The target is the mannose-specific EIIAB component of a phosphotransferase system from Bacilli, possibly just one domain of it.

Target sequence: MIGIVISGHGQFASGIYSSIQLIAGEQQEMKAVDFKEGMNVESLKSALNHAVEEVEQGDGVVIFTDIPGGTPFNQSVILSTEKNNIKVIAGTNLPAILDGVFSRNSGLEAFTSKVIESGQSGLQMYKTKEKQETDEENGI

The site combines strand residues H9 and F35, loops including G38 and I67 through G70, and a helical stretch from T71 to T81. The binder is an 83-residue helical minibinder.

Starting design: SREERAAALTRILDLVGAMKFNPNPEAYRETARERIEEIARKFSPEEIRRAIEEARRALAKVKPEVVRGILRGQIRVLEAALQ

In silico complex, binder last:
């Protein structure tokens, strides 16, 4: 089972975690690490390292972060060069992680490719079609 | 407190880091300019110099090139805010 860590600014990680618990139920080997106001970088790095150790089962760990180039991303990338079988994803949304929950028995490469695709396709603008199918549905 | 101000500066620099990944270089330049002005307004020269020294110490020991690039961009923004 692939381990999952979520990290981001404020309650990004715990907020997404709470949505996953609501939609998909309790998840094993999943941890949220919030980068809260006043937290220093070394405390975040320590919390990320601890979370990775807790969720690692031998199949790899994926760290989902909110924005690329932010402190959670930077520390996760550093950690991924210090340990084997860690992948770091940034620009995370709920569709990406939710798809990941249902794909945890995949190999690490297949898992990461799938969740990136799902995250990218999950960010959509509703478009009104001029053909008949959309006028009645108004909001689908 | 000194820790709270350092954390506030880190959050501003995380915006600069994020814009490095924007595919439009004009968006990065405009965001960098706005953040330089914000840092110069909100932080003392001593606070900015301290942040530069911390970033340079991190750059000396950090290995991943993507993170090194982010740190260099942050140093450039901080240096510009001193001027």
């Amino acid at each position: 089972m692939i381990g999952i860590v979520i990290s981001g600014h404020g309650q990004f990680a715990s907020g997404i975690y709470s949505s996953i618990q609501l939609i998909a139920g309790e998840q094993q080997e999943m941890k949220a690490v919030d980068f809260k106001e006043g937290m220093n970088v070394e405390s975040l790095k320590s919390a990320l390292n601890h979370a990775v150790e807790e969720v690692e089962q031998g199949d790899g760990v994926v760290i989902f972060t909110d924005i690329p180039g932010g402190t959670p991303f930077n520390q996760s990338v550093i950690l991924s060069t210090e340990k084997n079988n860690i992948k770091v994803i940034a620009g995370t949304n709920l569709p990406a992680i939710l798809d990941g929950v249902f794909s945890r028995n995949s190999g690490l490469e297949a898992f990461t490719s799938k969740v990136i695709e799902s995250g990218q396709s999950g960010l959509q603008m509703y478009k009104t079609k001029e053909k008949q199918e959309t006028d009645e549905e108004n909001g689908i | 407190s000194r820790e709270e101000r350092a954390a506030a500066l880190t959050r501003i620099l995380d915006l600069v880091g994020a814009m490095k990944f924007n595919p439009n270089p004009e968006a990065y330049r405009e965001t960098a300019r706005e953040r330089i002005e914000e840092i110069a307004r909100k932080f003392s020269p001593e606070e900015i110099r301290r942040a530069i020294e911390e970033a340079r110490r991190a750059l000396a020991k950090v290995k991943p090139e993507v993170v090194r690039g982010i740190l260099r961009g942050q140093i450039r923004v901080l240096e510009a805010a001193l001027q």

All structures and binding changes here are a model's predictions rather than measurements. Each trial edits the binder and is compared with the incumbent, the best design so far.

Q: What does D14N, in helix 1, do?

A: It is predicted to destabilize the complex severely. Binder D14 hydrogen-bonds to target H9 and T71, including the T71 backbone, and lies against G70. With asparagine, the model finds no reliable placement. The two side chains are similar in size, so the charge or the paired acceptor oxygens probably matter.

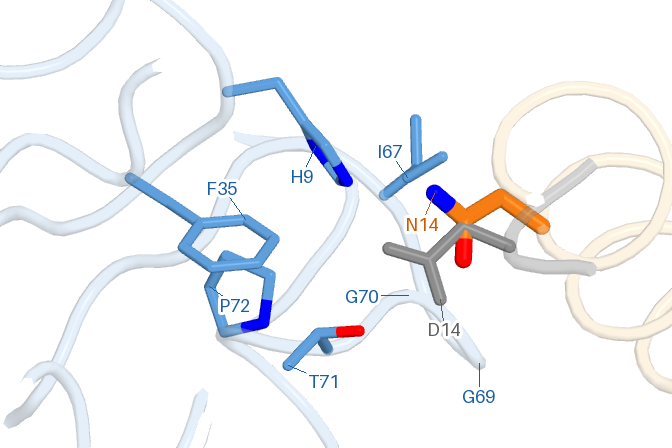
D14N near target H9, G70 and T71, with the old side chain gray, the new one orange and target residues blue. These views use one predicted model apiece and draw its polar contacts as dashes; the text goes by what most predictions agree on, which may be fewer bonds.

Q: How does loop edit V62P fare with V67A and I70L in helix 4?

A: Computed binding drops sharply. The original residues together cover target G69, F73, N74, V77 and I78, and the variant cannot be docked with confidence. Lost hydrophobic fit is plausible, but no single edit can be blamed.

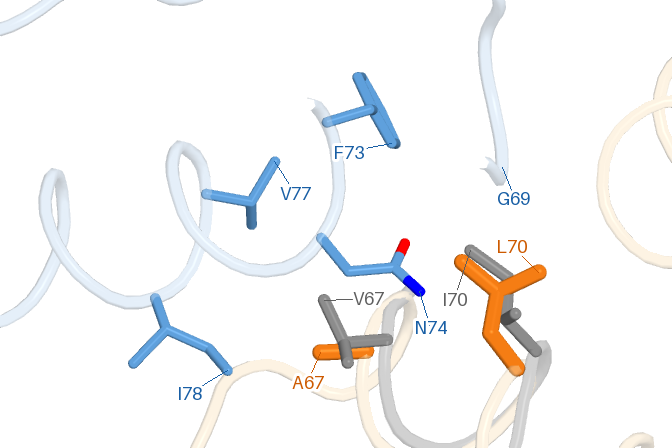
I70L and V67A beside target F73, N74, V77 and I78.

Q: What about R11K and D14N in helix 1, plus V62E?

A: This is expected to be a far weaker binder. Binder R11 grazed target E37 and V62 rested against I78, but the new arrangement is uncertain. D14N alone suffices for such a loss, leaving the other edits unjudged.

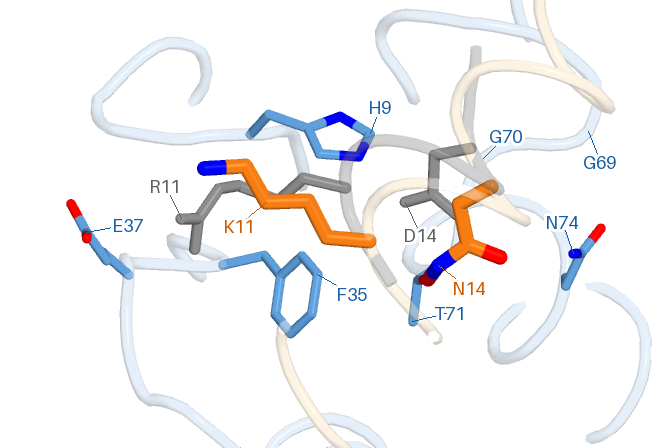
D14N and R11K near target H9, E37 and T71.

Q: What follows from I39L in helix 2, with A55H and A58E in helix 3?

A: The set is predicted to boost binding, and all three edits carry forward. Binder positions 39 and 55 make no lasting target contact before or after, while E58 newly brushes target Q75 and I78. So light a touch does not clearly explain the gain.

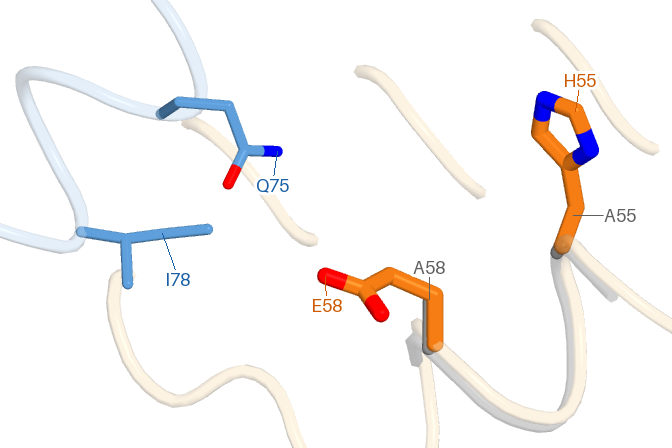
A58E and A55H with target Q75 and I78.

Q: What happens with I70V alone?

A: It is predicted to be neutral, so the incumbent stays. The shorter side chain keeps target G69 but no longer reaches F73 or N74, suggesting that those contacts are dispensable at this position.

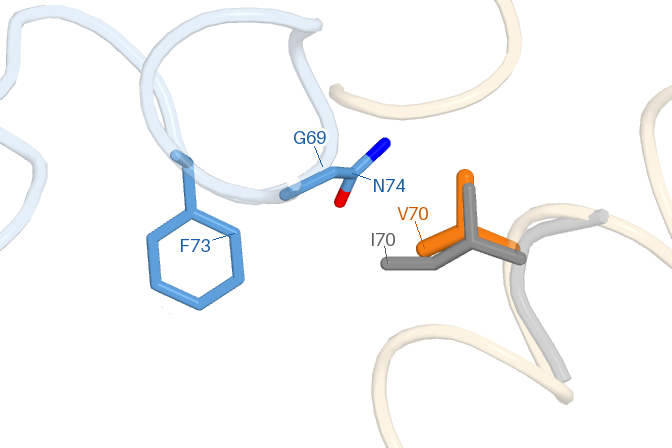
I70V beside target G69, F73 and N74.

Q: How does E3V in helix 1 combine with V67I?

A: Computed binding is essentially unchanged, and neither edit is kept. Binder position 3 skims target G38 either way. Isoleucine at 67 meets target N74, V77 and I78 just as valine did, while binder I70 loses target F73. The extra carbon seems tolerated.

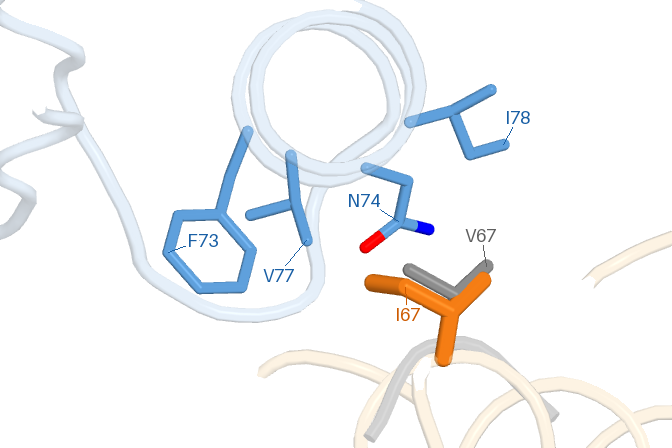
V67I facing target N74, V77 and I78.

Q: What if D14N is paired with I70T?

A: The pair is predicted to be strongly deleterious, with no trustworthy bound structure. Threonine puts a hydroxyl where isoleucine lay against target G69, F73 and N74, but the known cost of D14N masks any effect.

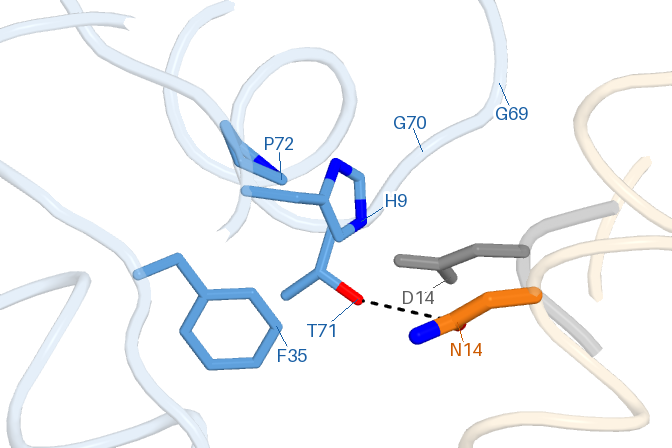
D14N among target H9, G70 and T71.

Q: What do R11V and A18M, both in helix 1, do?

A: They are predicted to stabilize the complex, and both join the incumbent. Binder R11 had hydrogen-bonded to the backbone of target K36 and leaned on E37, whereas valine only grazes F35. Binder A18 lightly touched target I67 through G69, whereas methionine settles against I67. Better hydrophobic contact may outweigh the lost bond, though neither edit is tested alone.

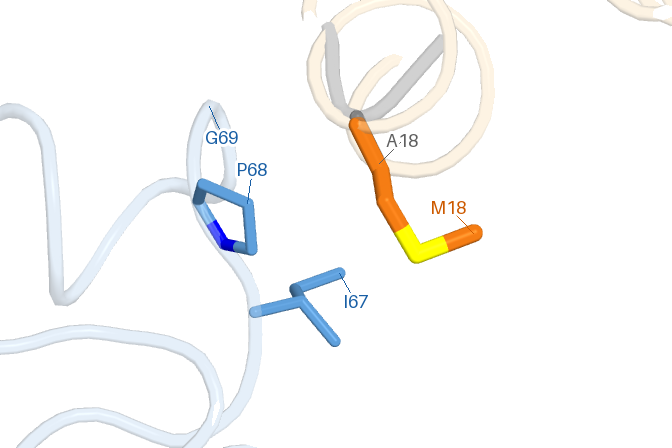
A18M beside target I67, P68 and G69.

Q: How do the neighbouring edits G17A and M18L fare?

A: Computed binding goes down. Alanine presses on target G69, which glycine only skimmed, and leucine adds P68 to the I67 contact. However, binder F21 loses target G69 and F73, and binder P64 loses target I78. Bulk near the backbone may shift the binder on the target.

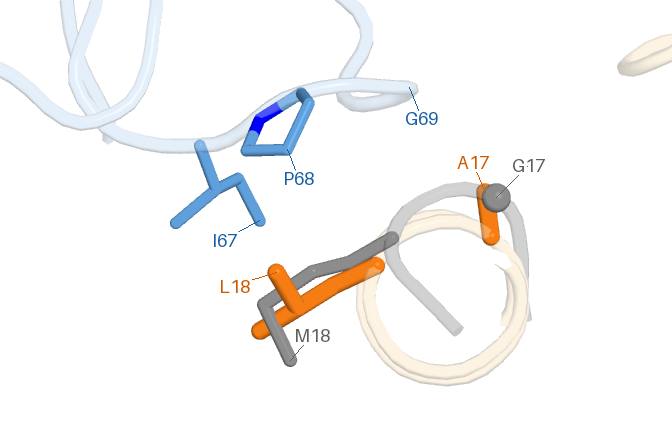
M18L and G17A against target I67, P68 and G69.

Q: What is the effect of F21Y, in helix 1?

A: It is predicted to diminish binding. Phenylalanine lies against target P68, G69 and F73, while tyrosine retains only P68. The added hydroxyl probably fits this largely nonpolar patch poorly and displaces the ring.

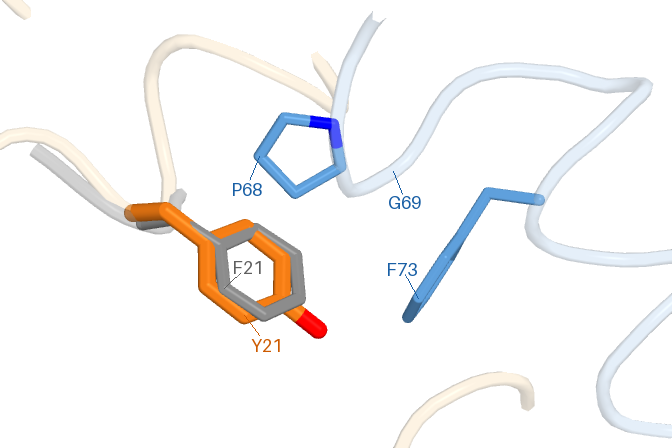
F21Y near target P68, G69 and F73.

Q: And D14E together with F21Y?

A: A much weaker binder is expected. Glutamate keeps the hydrogen bonds to target H9 and T71 but loses the close fit against H9, and tyrosine again meets only P68. Binder A7 also loses target G38, and binder I70 loses target N74. The drop exceeds that of F21Y alone, suggesting that the longer acid keeps its bonds by disturbing the surrounding fit.

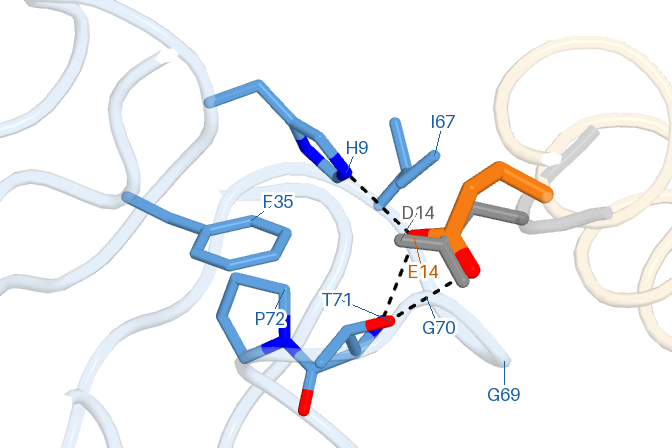
D14E near target H9, G70 and T71.

Q: What does L9I, in helix 1, change?

A: It is predicted to be beneficial and enters the incumbent. Neither side chain is in sustained contact with the target, so the interface offers no explanation. An effect on the binder's own helices is possible.

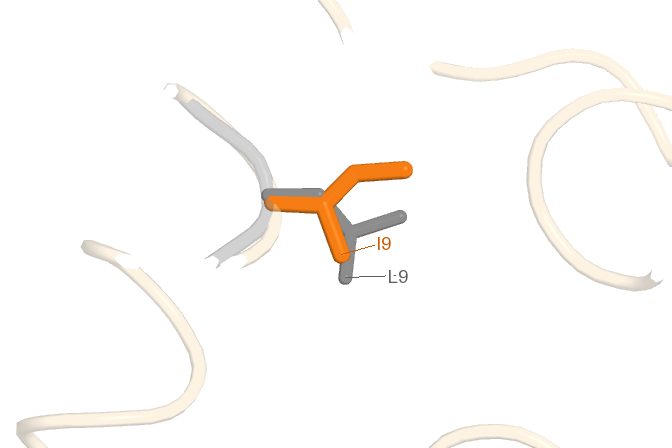
L9I, with no target residue close enough to be drawn.

Q: How do D14A and M18F perform together?

A: They are predicted to destabilize the complex greatly. Alanine still touches target H9 but makes none of aspartate's hydrogen bonds. Phenylalanine contacts target I67 and P68, and binder I70 regains target F73. The missing bonds are the likely cause, though M18F is not isolated.

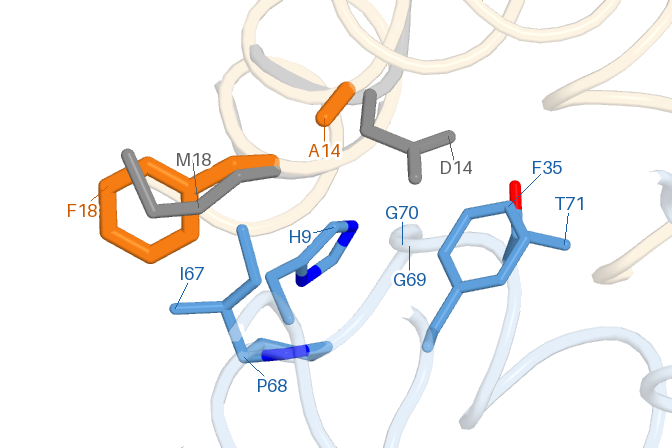
D14A and M18F with target H9, I67, P68 and T71.

Q: What about D14M alone?

A: Computed binding falls steeply, and the model cannot settle on a bound arrangement. Methionine is long and uncharged, so it presumably cannot replace aspartate's bonds to target H9 and T71.

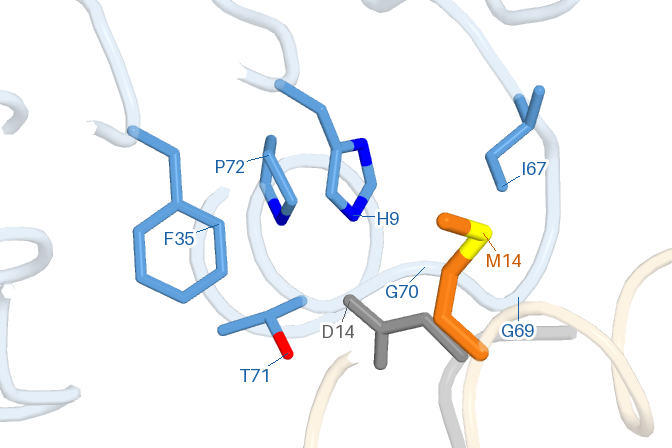
D14M laid onto the earlier design's pose, near target H9 and T71.

Q: What comes of E58L, loop edit P64V and I70V?

A: The trio is predicted to diminish binding. Leucine gives up the light touch on target Q75 and I78, valine at 64 keeps V77 and T81 but loses I78, and valine at 70 loses N74. Binder F21 also loses target F73. I70V was neutral in an earlier incumbent, which points tentatively to the other edits.

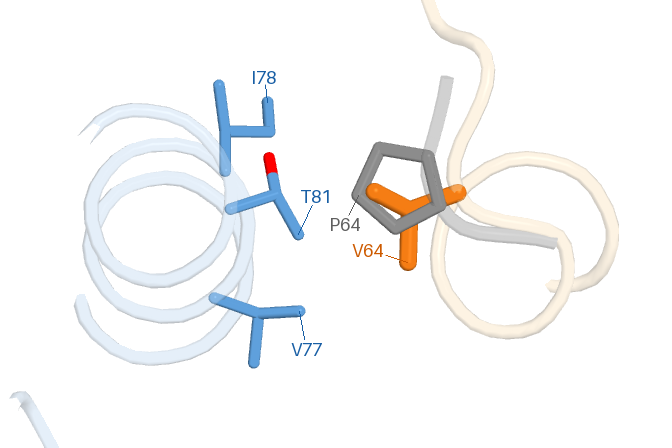
P64V beside target V77, I78 and T81.

Q: What results from M18R, F21M and V67A?

A: They are predicted to be highly deleterious, and no dependable complex emerges. The edits put a charge where methionine met target I67, remove the ring from P68, G69 and F73, and shorten the side chain facing V77 and I78. Any of these could contribute.

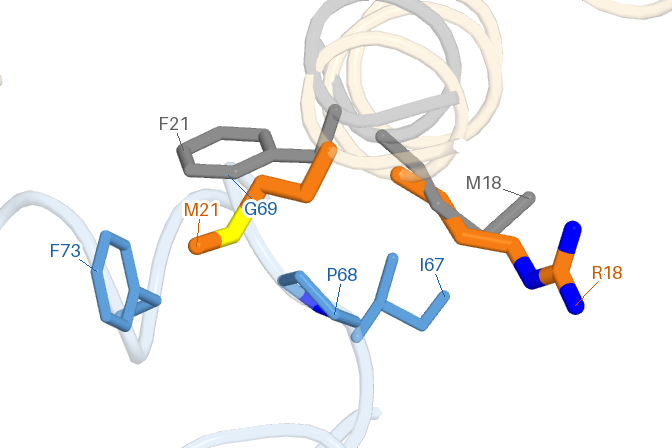
F21M and M18R near target I67, P68, G69 and F73.

The best design overall carries L9I, R11V, A18M, I39L, A55H and A58E. It is expected to be a far stronger binder than the start, and its interface is modelled with confidence.

Final design: SREERAAAITVILDLVGMMKFNPNPEAYRETARERIEELARKFSPEEIRRAIEEHRRELAKVKPEVVRGILRGQIRVLEAALQ

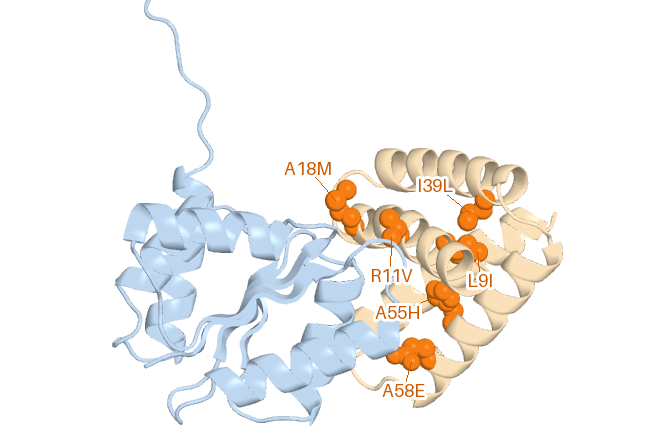
The final complex, with the target pale blue, the binder pale orange and side chains that differ from the start as orange spheres.

The predictions favor, above all, aspartate at binder position 14, a short acid bonding to target H9 and T71. Every variant replacing it fares far worse. Along the same helix, they favor phenylalanine over tyrosine at 21, against target P68, G69 and F73. The best design also has methionine at 18 against target I67, glycine at 17, and small A7 and T10 against target G38 and F35.

A second, mostly hydrophobic patch sets binder V62, P64, V67 and I70 against target G69, N74, V77, I78 and T81. Isoleucine at 67 and valine at 70 appear tolerated, without predicted gain. The models argue against combined edits that crowd positions 17 and 18 or strip these nonpolar contacts, while positions off the interface, such as binder 9, can still improve computed binding.